Editing a minibinder against a Fido domain protein

The target is a Fido domain-containing protein from Megasphaera cerevisiae.

Target sequence: MNTNKQIIQLLYEDVIGCHEELEKSFGDNNKGVRDSGLIESAIYAPFSGFGDHDFYPSVIEKAACLFYGLNKNHGFVDGNKRTALHCTSIFLFINDLEINATQDELVEISTGIADSKQSKETDCEMLITWFEAHIVNINT

Starting binder: MSKADEELIERLASELLEWAFMLKPLDDDDDDDDDDFNDEELDAIFRRFRRFFARIFRRFRRRR

This is the structural model for those sequences.
């Protein structure tokens, strides 16, 4: 029976759990969620579409959208950059992909999106291009 | 879970932890005097990440 969606979505509780693990590990302050609606928006936007058209049809395109929303929407009080990178990496991993980039490249893309004054469409297109250049199959 | 899967999870958890350390001082609250963990503390942090990541992986386990 072939009803699989083929692209596995992270759940809200997975993203919240990821942020909580990062807070426990690096901070003695539990600052938590600023706006849960913005977090939900970031999680569901990658799977959005119009009619039968998927706006982000590939795993890589969905990862770019997820990274953008978690980083840029500022749904957490603190840790939005590291939560965005961590959750996007987990999303890629459960879909058999991983990020292959230097630490300097990761800093540049994370801070670049956070500080960007460009439109979401422009930033997401740049992110898709960036991820296409820096994602590999886990089994290679 | 196979030995290959466990090794993969351990590598990815280690990599993600390194990236979290890298971004911590750049995040929204940049009080960045907190990066001096001893080996025992680092090991405990790594084990917590590994367990969390493995739990997610098992829930989304794939057939081969």
């Amino acid at each position: 029976m072939n009803t699989n969606k083929q692209i596995i979505q992270l759940l809200y509780e997975d993203v919240i759990g990821c942020h909580e693990e990062l807070e426990k590990s690096f901070g003695d302050n539990n600052k938590g969620v600023r706006d849960s609606g913005l977090i939900e928006s970031a999680i569901y936007a990658p799977f959005s579409g119009f009619g039968d058209h998927d706006f982000y049809p590939s795993v890589i395109e969905k990862a770019a959208c997820l990274f953008y929303g978690l980083n840029k929407n500022h749904g957490f009080v603190d840790g939005n950059k590291r939560t965005a990178l961590h959750c996007t990496s987990i999303f890629l991993f459960i879909n058999d992909l991983e990020i292959n980039a230097t630490q300097d490249e990761l800093v540049e893309i994370s801070t670049g999106i956070a500080d960007s004054k460009q439109s979401k469409e422009t930033d997401c297109e740049m992110l898709i291009t960036w991820f296409e250049a820096h994602i590999v199959n886990i089994n290679t | 879970m196979s030995k290959a899967d466990e090794e993969l999870i351990e590598r990815l958890a280690s990599e993600l932890l390194e990236w979290a350390f890298m971004l911590k001082p750049l995040d929204d609250d940049d009080d960045d005097d907190d990066d001096d963990f001893n080996d025992e503390e680092l090991d405990a942090i790594f084990r917590r990440f590994r367990r969390f990541f493995a739990r997610i992986f098992r829930r989304f386990r794939r057939r081969r």

None of these binders was made or assayed, so every structure and every effect on binding is a prediction.

Trial 1 applies F21Y/L23Y/F52E to the starting binder, the first incumbent. Binder F21 rests on target F26, L23 sits among target K81, R82, L85, V107 and S110, and F52 covers target G17, C18 and E21. Predicted binding is about the same, and the incumbent stays. Y21 keeps its partner, Y23 gives up target V107 but hydrogen-bonds to S110 and the L106 backbone, and E52 retains only target E21. The added bonds may offset the lost packing.

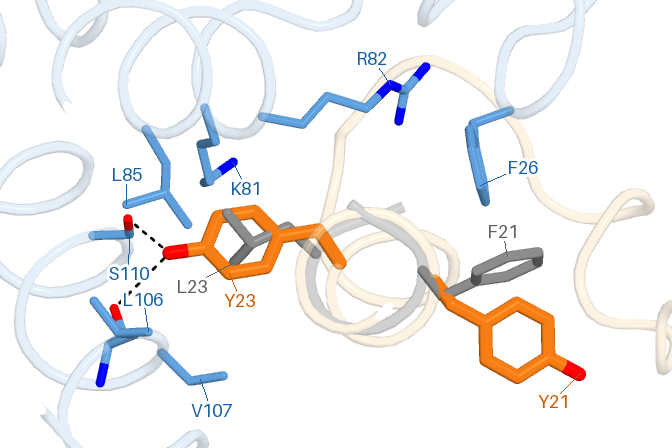
L23Y and F21Y near target F26, L106 and S110, with old side chains gray, new ones orange and target residues blue. Dashes in these pictures mark polar contacts in a single prediction; only those that persist from model to model count as bonds in the text.

Trial 2 is W19S/L26Y/F60H. In the binder's first helix, W19 lies against target L85, I99 and L106, while L26 touches target V107 and T111 and bonds through its backbone to K81. In the second helix, F60 meets target I8 and I94. The set is predicted to improve binding and becomes the incumbent. S19 trades the tryptophan's packing for a backbone hydrogen bond to target Q103, and Y26 keeps the leucine's contacts. H60 adds target L11 and a hydrogen bond to D14, so a polar ring may suit this partly acidic patch, though no edit can be credited alone.

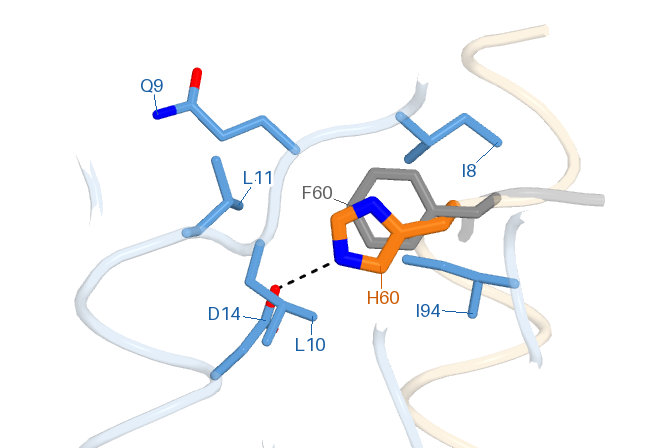
F60H among target I8, L11, D14 and I94.

Trial 3 pairs two first-helix edits, E15G/L23V. The E15 backbone bonds to target Q103, and L23 nestles against target R82, L85, V107 and S110. The pair is predicted to diminish binding greatly and is dropped. G15 only grazes target Q103, and V23 touches target K81 but falls short of L85 and S110. Valine probably underfills the site, and glycine may loosen the helix.

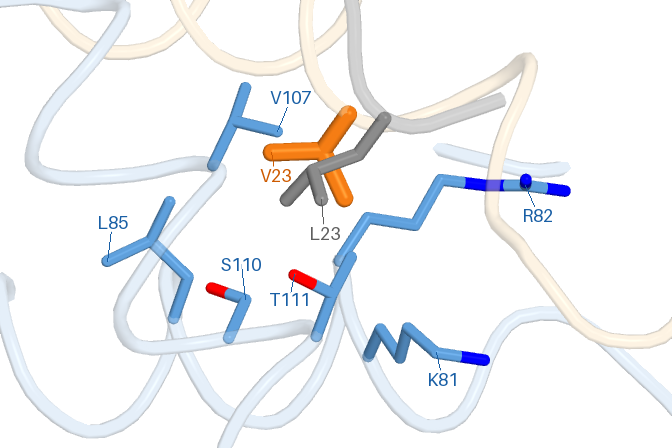
L23V near target R82, L85, V107 and S110.

Trial 4 makes L16M/E18L/L23Q. Binder L16 contacts target H86 and S89, E18 leans on target Q103, and L23 occupies the site between target L85 and V107. A large impairment of binding is predicted, so the incumbent holds. M16 exchanges target S89 for L22, and L18 stays on target Q103. Q23 hydrogen-bonds to target S110 but leaves R82 and L85, which may be a poor return for burying an amide.

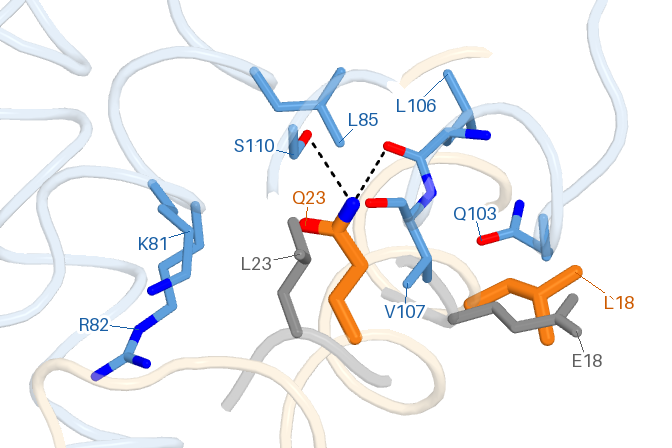
L23Q and E18L with target L85, Q103, V107 and S110.

Trial 5 is D27T/R48S/I56L. Binder D27 hydrogen-bonds to the backbone of target N80, K81 and R82 and forms a salt bridge with R82. R48 engages target E21 and S25, and I56 touches target D14 and I90. These edits are predicted to impair binding and are not kept. T27 merely rests on target D78, S48 replaces a salt bridge with hydrogen bonds to target E21 and K24, and L56 keeps both partners. The likeliest cost is the D27 network, since a row of backbone NH groups is well suited to holding a carboxylate.

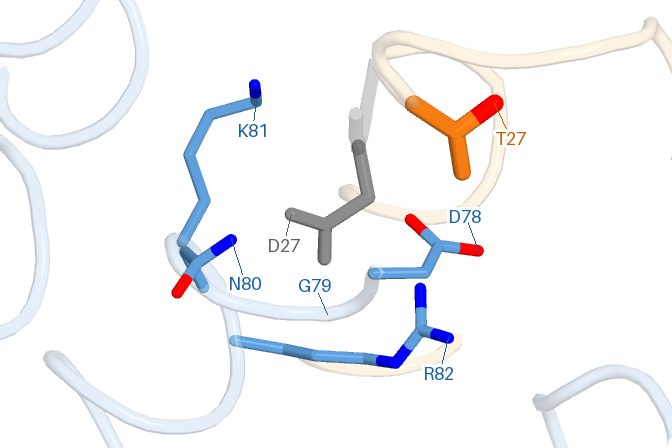
D27T at the target stretch from D78 to R82.

In trial 6 the edits are R11D/I45M/R48Y. Binder R11 and R48 form salt bridges with target E98 and E21 respectively, and I45 lies on target S25 and F26. The combination is predicted to diminish binding sharply and is discarded. M45 preserves its contacts, but D11 has no lasting partner and Y48 only skims the surface. Removing positive charges that face target glutamates plausibly explains the drop.

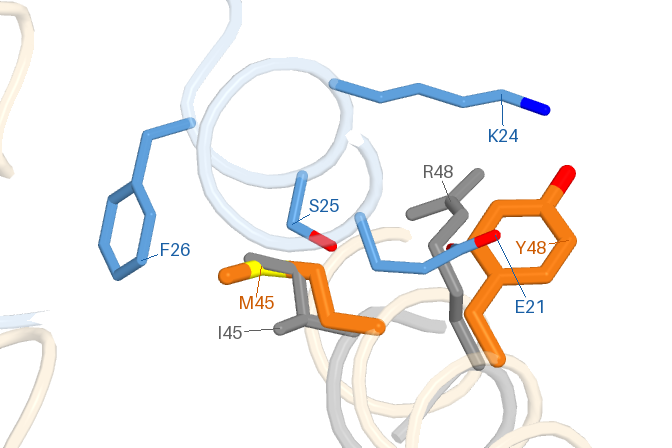
R48Y and I45M beside target E21, K24, S25 and F26.

Trial 7 introduces L12I/L16R/D29E. Binder L12 touches target F93, L16 target H86 and S89, and loop residue D29 target D78. The edits are predicted to impair binding severely, leaving the incumbent in place. I12 and R16 keep their packing partners, but the backbone bond from position 16 to target H86 disappears. E29 loses its own backbone bond while placing its charge near target D78. That repulsion and a partly buried arginine could both contribute.

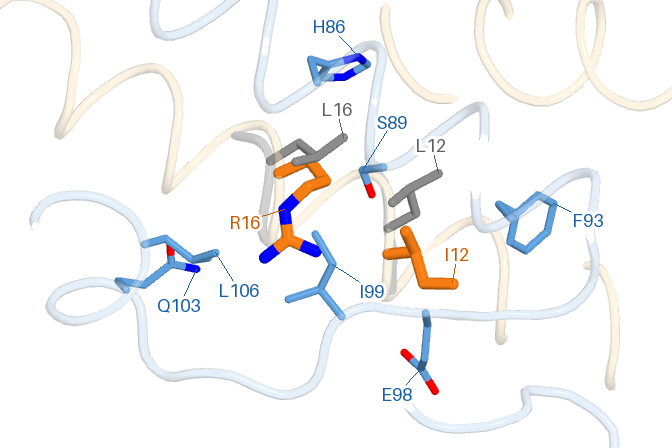
L16R and L12I near target H86, S89 and F93.

Trial 8 is L17R/D33A/F37R. Binder L17 and loop residue F37 both touch target F26, while D33 has no stable contact. Little change in binding is predicted, and the edits are not adopted. R17 and A33 sit free of the target, whereas R37 still lies on target F26 and bonds to the S25 backbone. Arginine's long stem apparently can stand in for the ring.

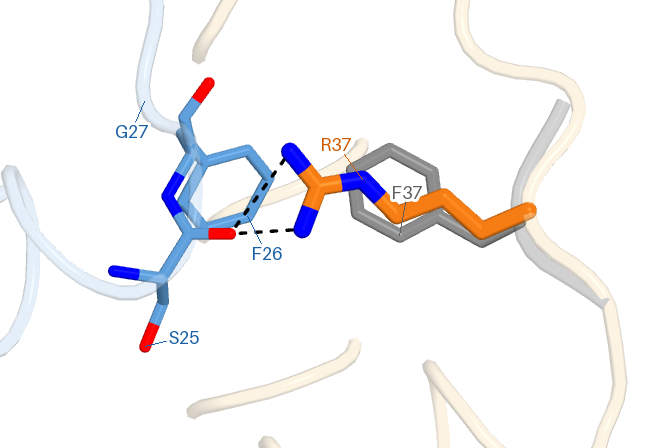
F37R beside target S25 and F26.

Trial 9 makes A20V/L23I/Y26D. Binder A20 meets target F26 and R82, L23 spans target R82, L85, V107 and S110, and Y26 covers target V107 and T111. This set is predicted to diminish binding greatly and is set aside. V20 swaps target R82 for L22, and I23 loses target S110. D26 forms a salt bridge with target K81 but abandons the ring's packing and approaches the acidic D78. Lost packing and two new beta-branched residues in one helix are plausible causes.

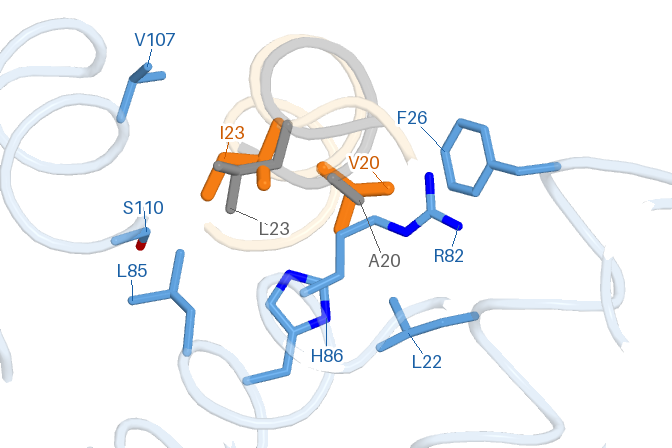
L23I and A20V with target L22, F26, L85 and S110.

Trial 10 is K24Y/D28N/F52Y. Binder K24 rests on target F26 and R82, D28 bonds to target D78, N80 and K81, and F52 lies over target G17, C18 and E21. The changes are predicted to impair binding, so the incumbent stands. Both tyrosines keep the earlier packing, and Y52 adds hydrogen bonds to the target backbone. N28 is left just brushing target D78, making it the likeliest source of the loss.

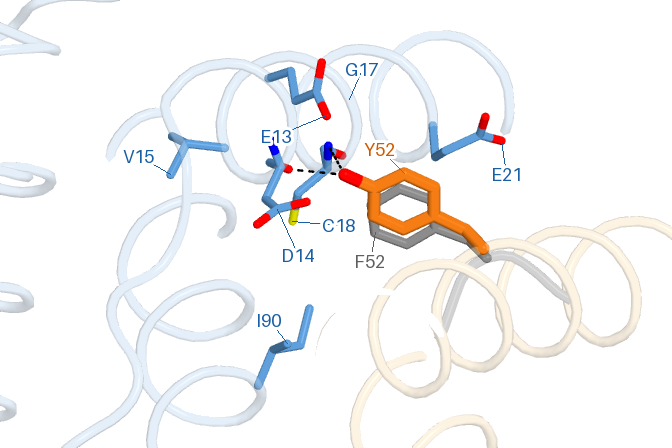
F52Y over target D14, G17, C18 and E21.

Trial 11 combines L16Q/D28F. Binder L16 sits on target H86 and S89, and D28 has hydrogen bonds to target N80 and a salt bridge with K81. Binding is predicted to be much diminished, and neither edit is kept. Q16 gains hydrogen bonds to both neighbours, while F28 retains only a backbone bond to target D78. Binder D27 also loses its bond to target N80. The new bonds seem unable to repay a disturbed loop and the loss of a nonpolar side chain.

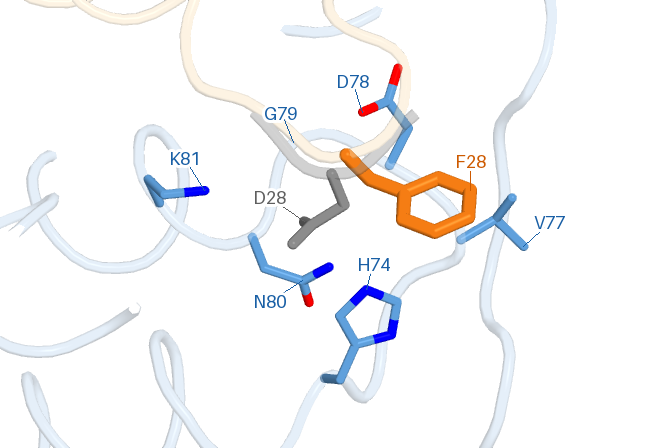
D28F near target D78, N80 and K81.

Trial 12 is L23Q/D27E/D29P. Binder L23 fills the site by target L85 and V107, D27 grips the target backbone from N80 to R82, and D29 touches target D78. The trio is predicted to impair binding and is dropped. Q23 has just a hydrogen bond to target S110, and neither E27 nor P29 holds a contact. Charge alone seems insufficient at position 27, although the proline may also reshape the loop.

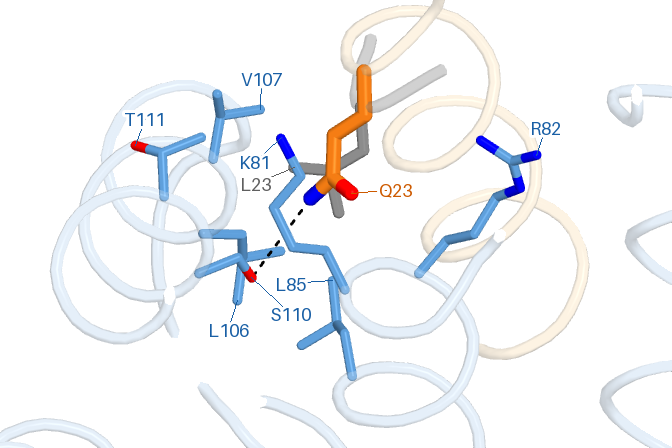
L23Q among target R82, L85, V107 and S110.

Trial 13 edits two neighbours, F21L/M22A. Binder F21 touches target F26, and M22 reaches target Q103 and V107. Together they are predicted to boost binding, and this design becomes the incumbent. L21 stays on target F26, while A22 keeps only target Q103. Small gains and losses occur elsewhere, and the contacts do not explain the benefit. Leucine and alanine both favor helices, which might help.

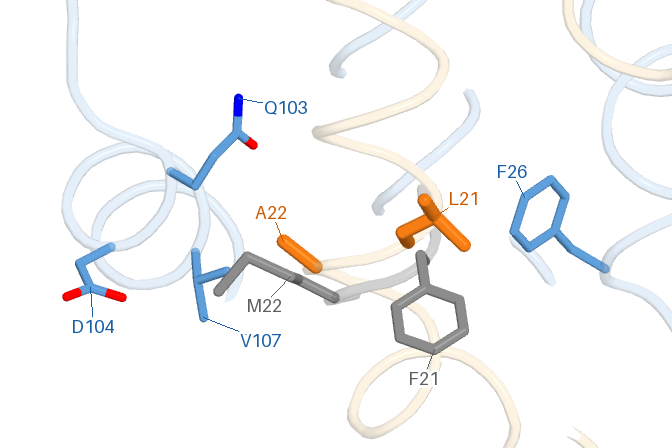
M22A and F21L with target F26, Q103 and V107.

Trial 14 makes L12S/R59K/R63V. Binder L12 lies on target F93, R59 touches target E13 and pairs with D14, and R63 has no regular partner. The prediction is that binding is heavily impaired, so the incumbent remains. K59 forms salt bridges with both target acids and V63 stays unengaged, but S12 scarcely reaches target F93. Losing the leucine's cover over that ring is the most likely cost.

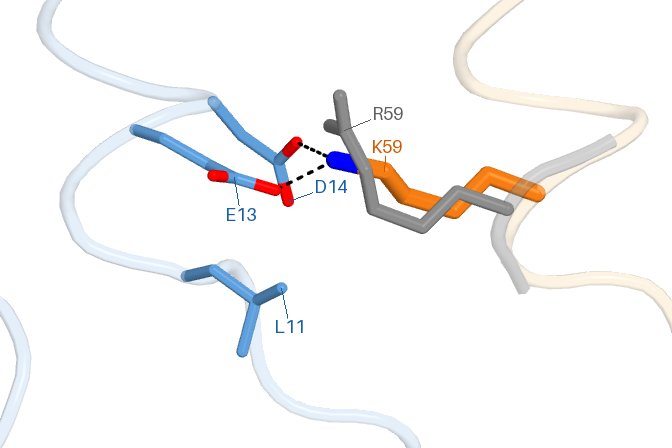
R59K beside target L11, E13 and D14.

Trial 15 is E7R/R47E/F53V. Binder E7 and R47 make no persistent contact, and F53 rests on target I90. The set is predicted to improve binding and is carried forward as the incumbent. V53 touches target F93, while binder L12 and F52 now reach target I90. A smaller side chain may let its neighbours settle closer. R7 and E47 remain off the interface, though an indirect effect of their charges cannot be excluded.

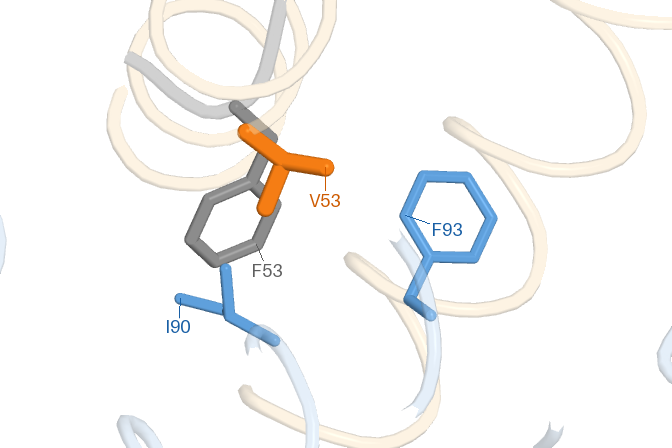
F53V next to target I90 and F93.

Trial 16 introduces K24Y/P25A. Binder K24 leans on target F26, and P25 has no settled contact. Predicted binding is essentially unchanged, as is the incumbent. Y24 keeps the same partner and A25 finds none. Binder D27 gains a salt bridge with target K81 while binder L23 loses some packing, shifts that may cancel.

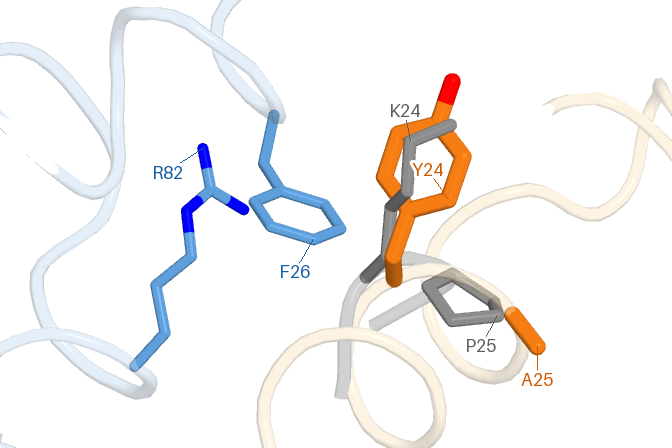
K24Y and P25A near target F26 and R82.

Trial 17 is K24T/I45L. Both old residues touch target F26, and I45 also meets target S25. The pair is predicted to diminish binding and is discarded. T24 adds a hydrogen bond to target R82, but L45 slips off target F26. Thinner packing on that ring, or threonine's weak preference for helices, may outweigh the bond.

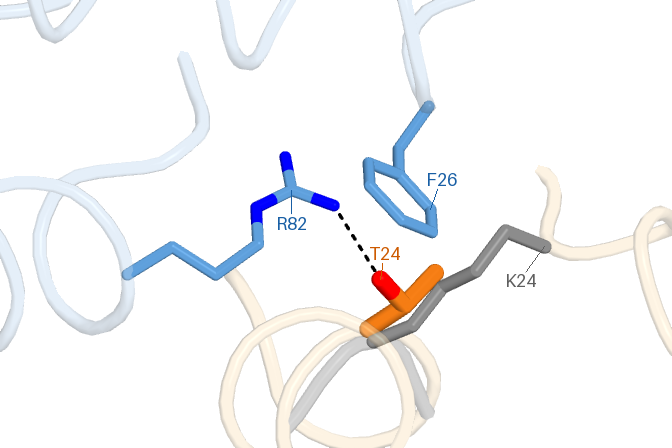
K24T with target F26 and R82.

Trial 18 makes L16Q/Y26E. Binder L16 now contacts target H86 and I90, and Y26 lies across target V107 and T111. These edits are predicted to impair binding greatly, and the incumbent holds. Q16 bonds to the backbone of target H86 but loses I90, and E26 hardly meets the target. Binder L23 and D27 lose contacts too, suggesting that polar replacements unseat this stretch of helix.

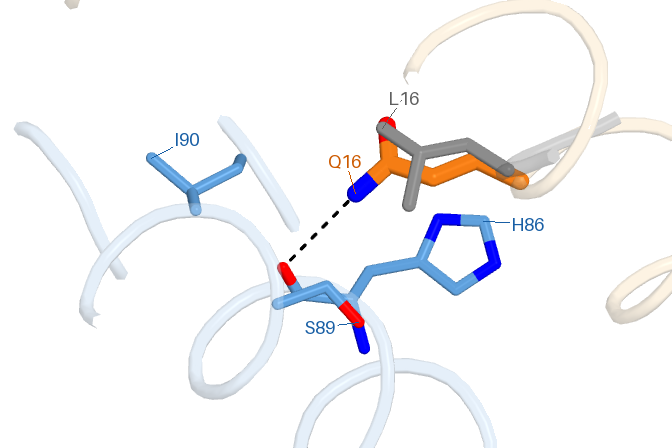
L16Q beside target H86, S89 and I90.

Trial 19 is I9V/L16R. Binder I9 touches target F93, and L16 sits against target H86 and I90. Binding is predicted to diminish steeply, so the pair is dropped. V9 keeps its partner, while R16 hydrogen-bonds to target S89 and leaves I90. Binder F49 also loses target E21 and H86, so the long, charged arginine probably disturbs the packing around it.

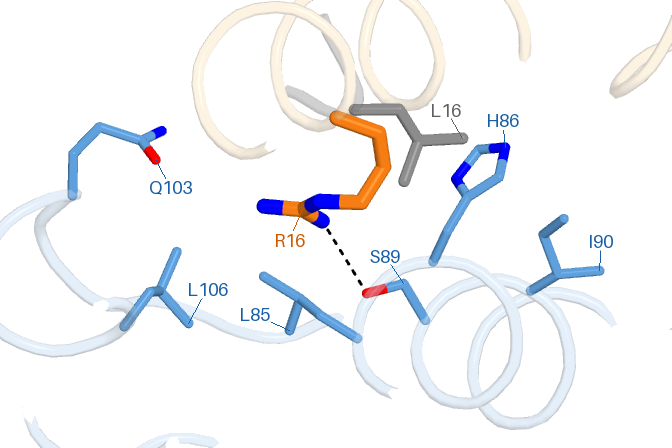
L16R among target L85, H86, S89 and I90.

The best design overall is the incumbent from trial 15. It carries E7R/W19S/F21L/M22A/L26Y/R47E/F53V/F60H, which together are predicted to boost binding greatly over the start, and its interface is modelled with confidence.

Final binder: MSKADERLIERLASELLESALALKPYDDDDDDDDDDFNDEELDAIFERFRRFVARIFRRHRRRR

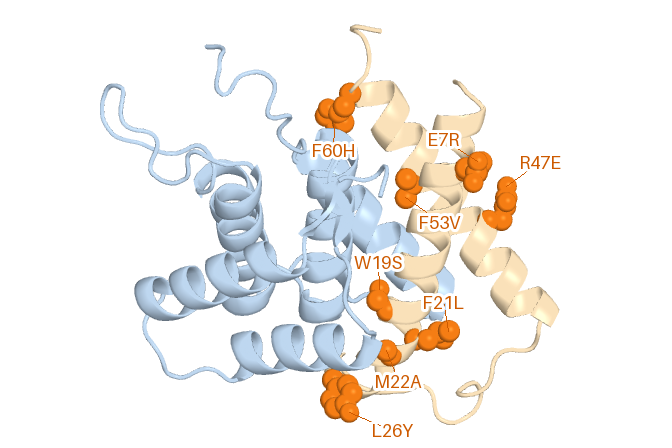
The final complex, with the target pale blue, the binder pale orange and side chains that differ from the start as orange spheres.

The predictions favor two helices with a nonpolar face. Binder L12 covers target I90 and F93, L16 meets target H86 and I90, L23 fills the site by target L85 and V107, and Y26 lies on target V107 and T111. Binder A20, L21, I45 and F49 surround target F26. Bulk is not always needed, since the improved designs carry smaller residues at positions 19, 21, 22 and 53.

Around that face, the predictions favor aspartate at binder position 27 for the target backbone from N80 to R82. They also favor partners for the target's acids: binder R11 for target E98, binder R48 for target E21, and binder R59 and H60 for target D14.

They disfavor methionine, glutamine or arginine at binder position 16, valine, isoleucine or glutamine at 23, an acid at 26, serine at 12, and replacing D27, D28 or R48. Every trial changed several residues, so these preferences are inferences, best supported where a position was edited repeatedly. Across the trials, an added hydrogen bond seldom makes up for lost nonpolar packing in predicted binding.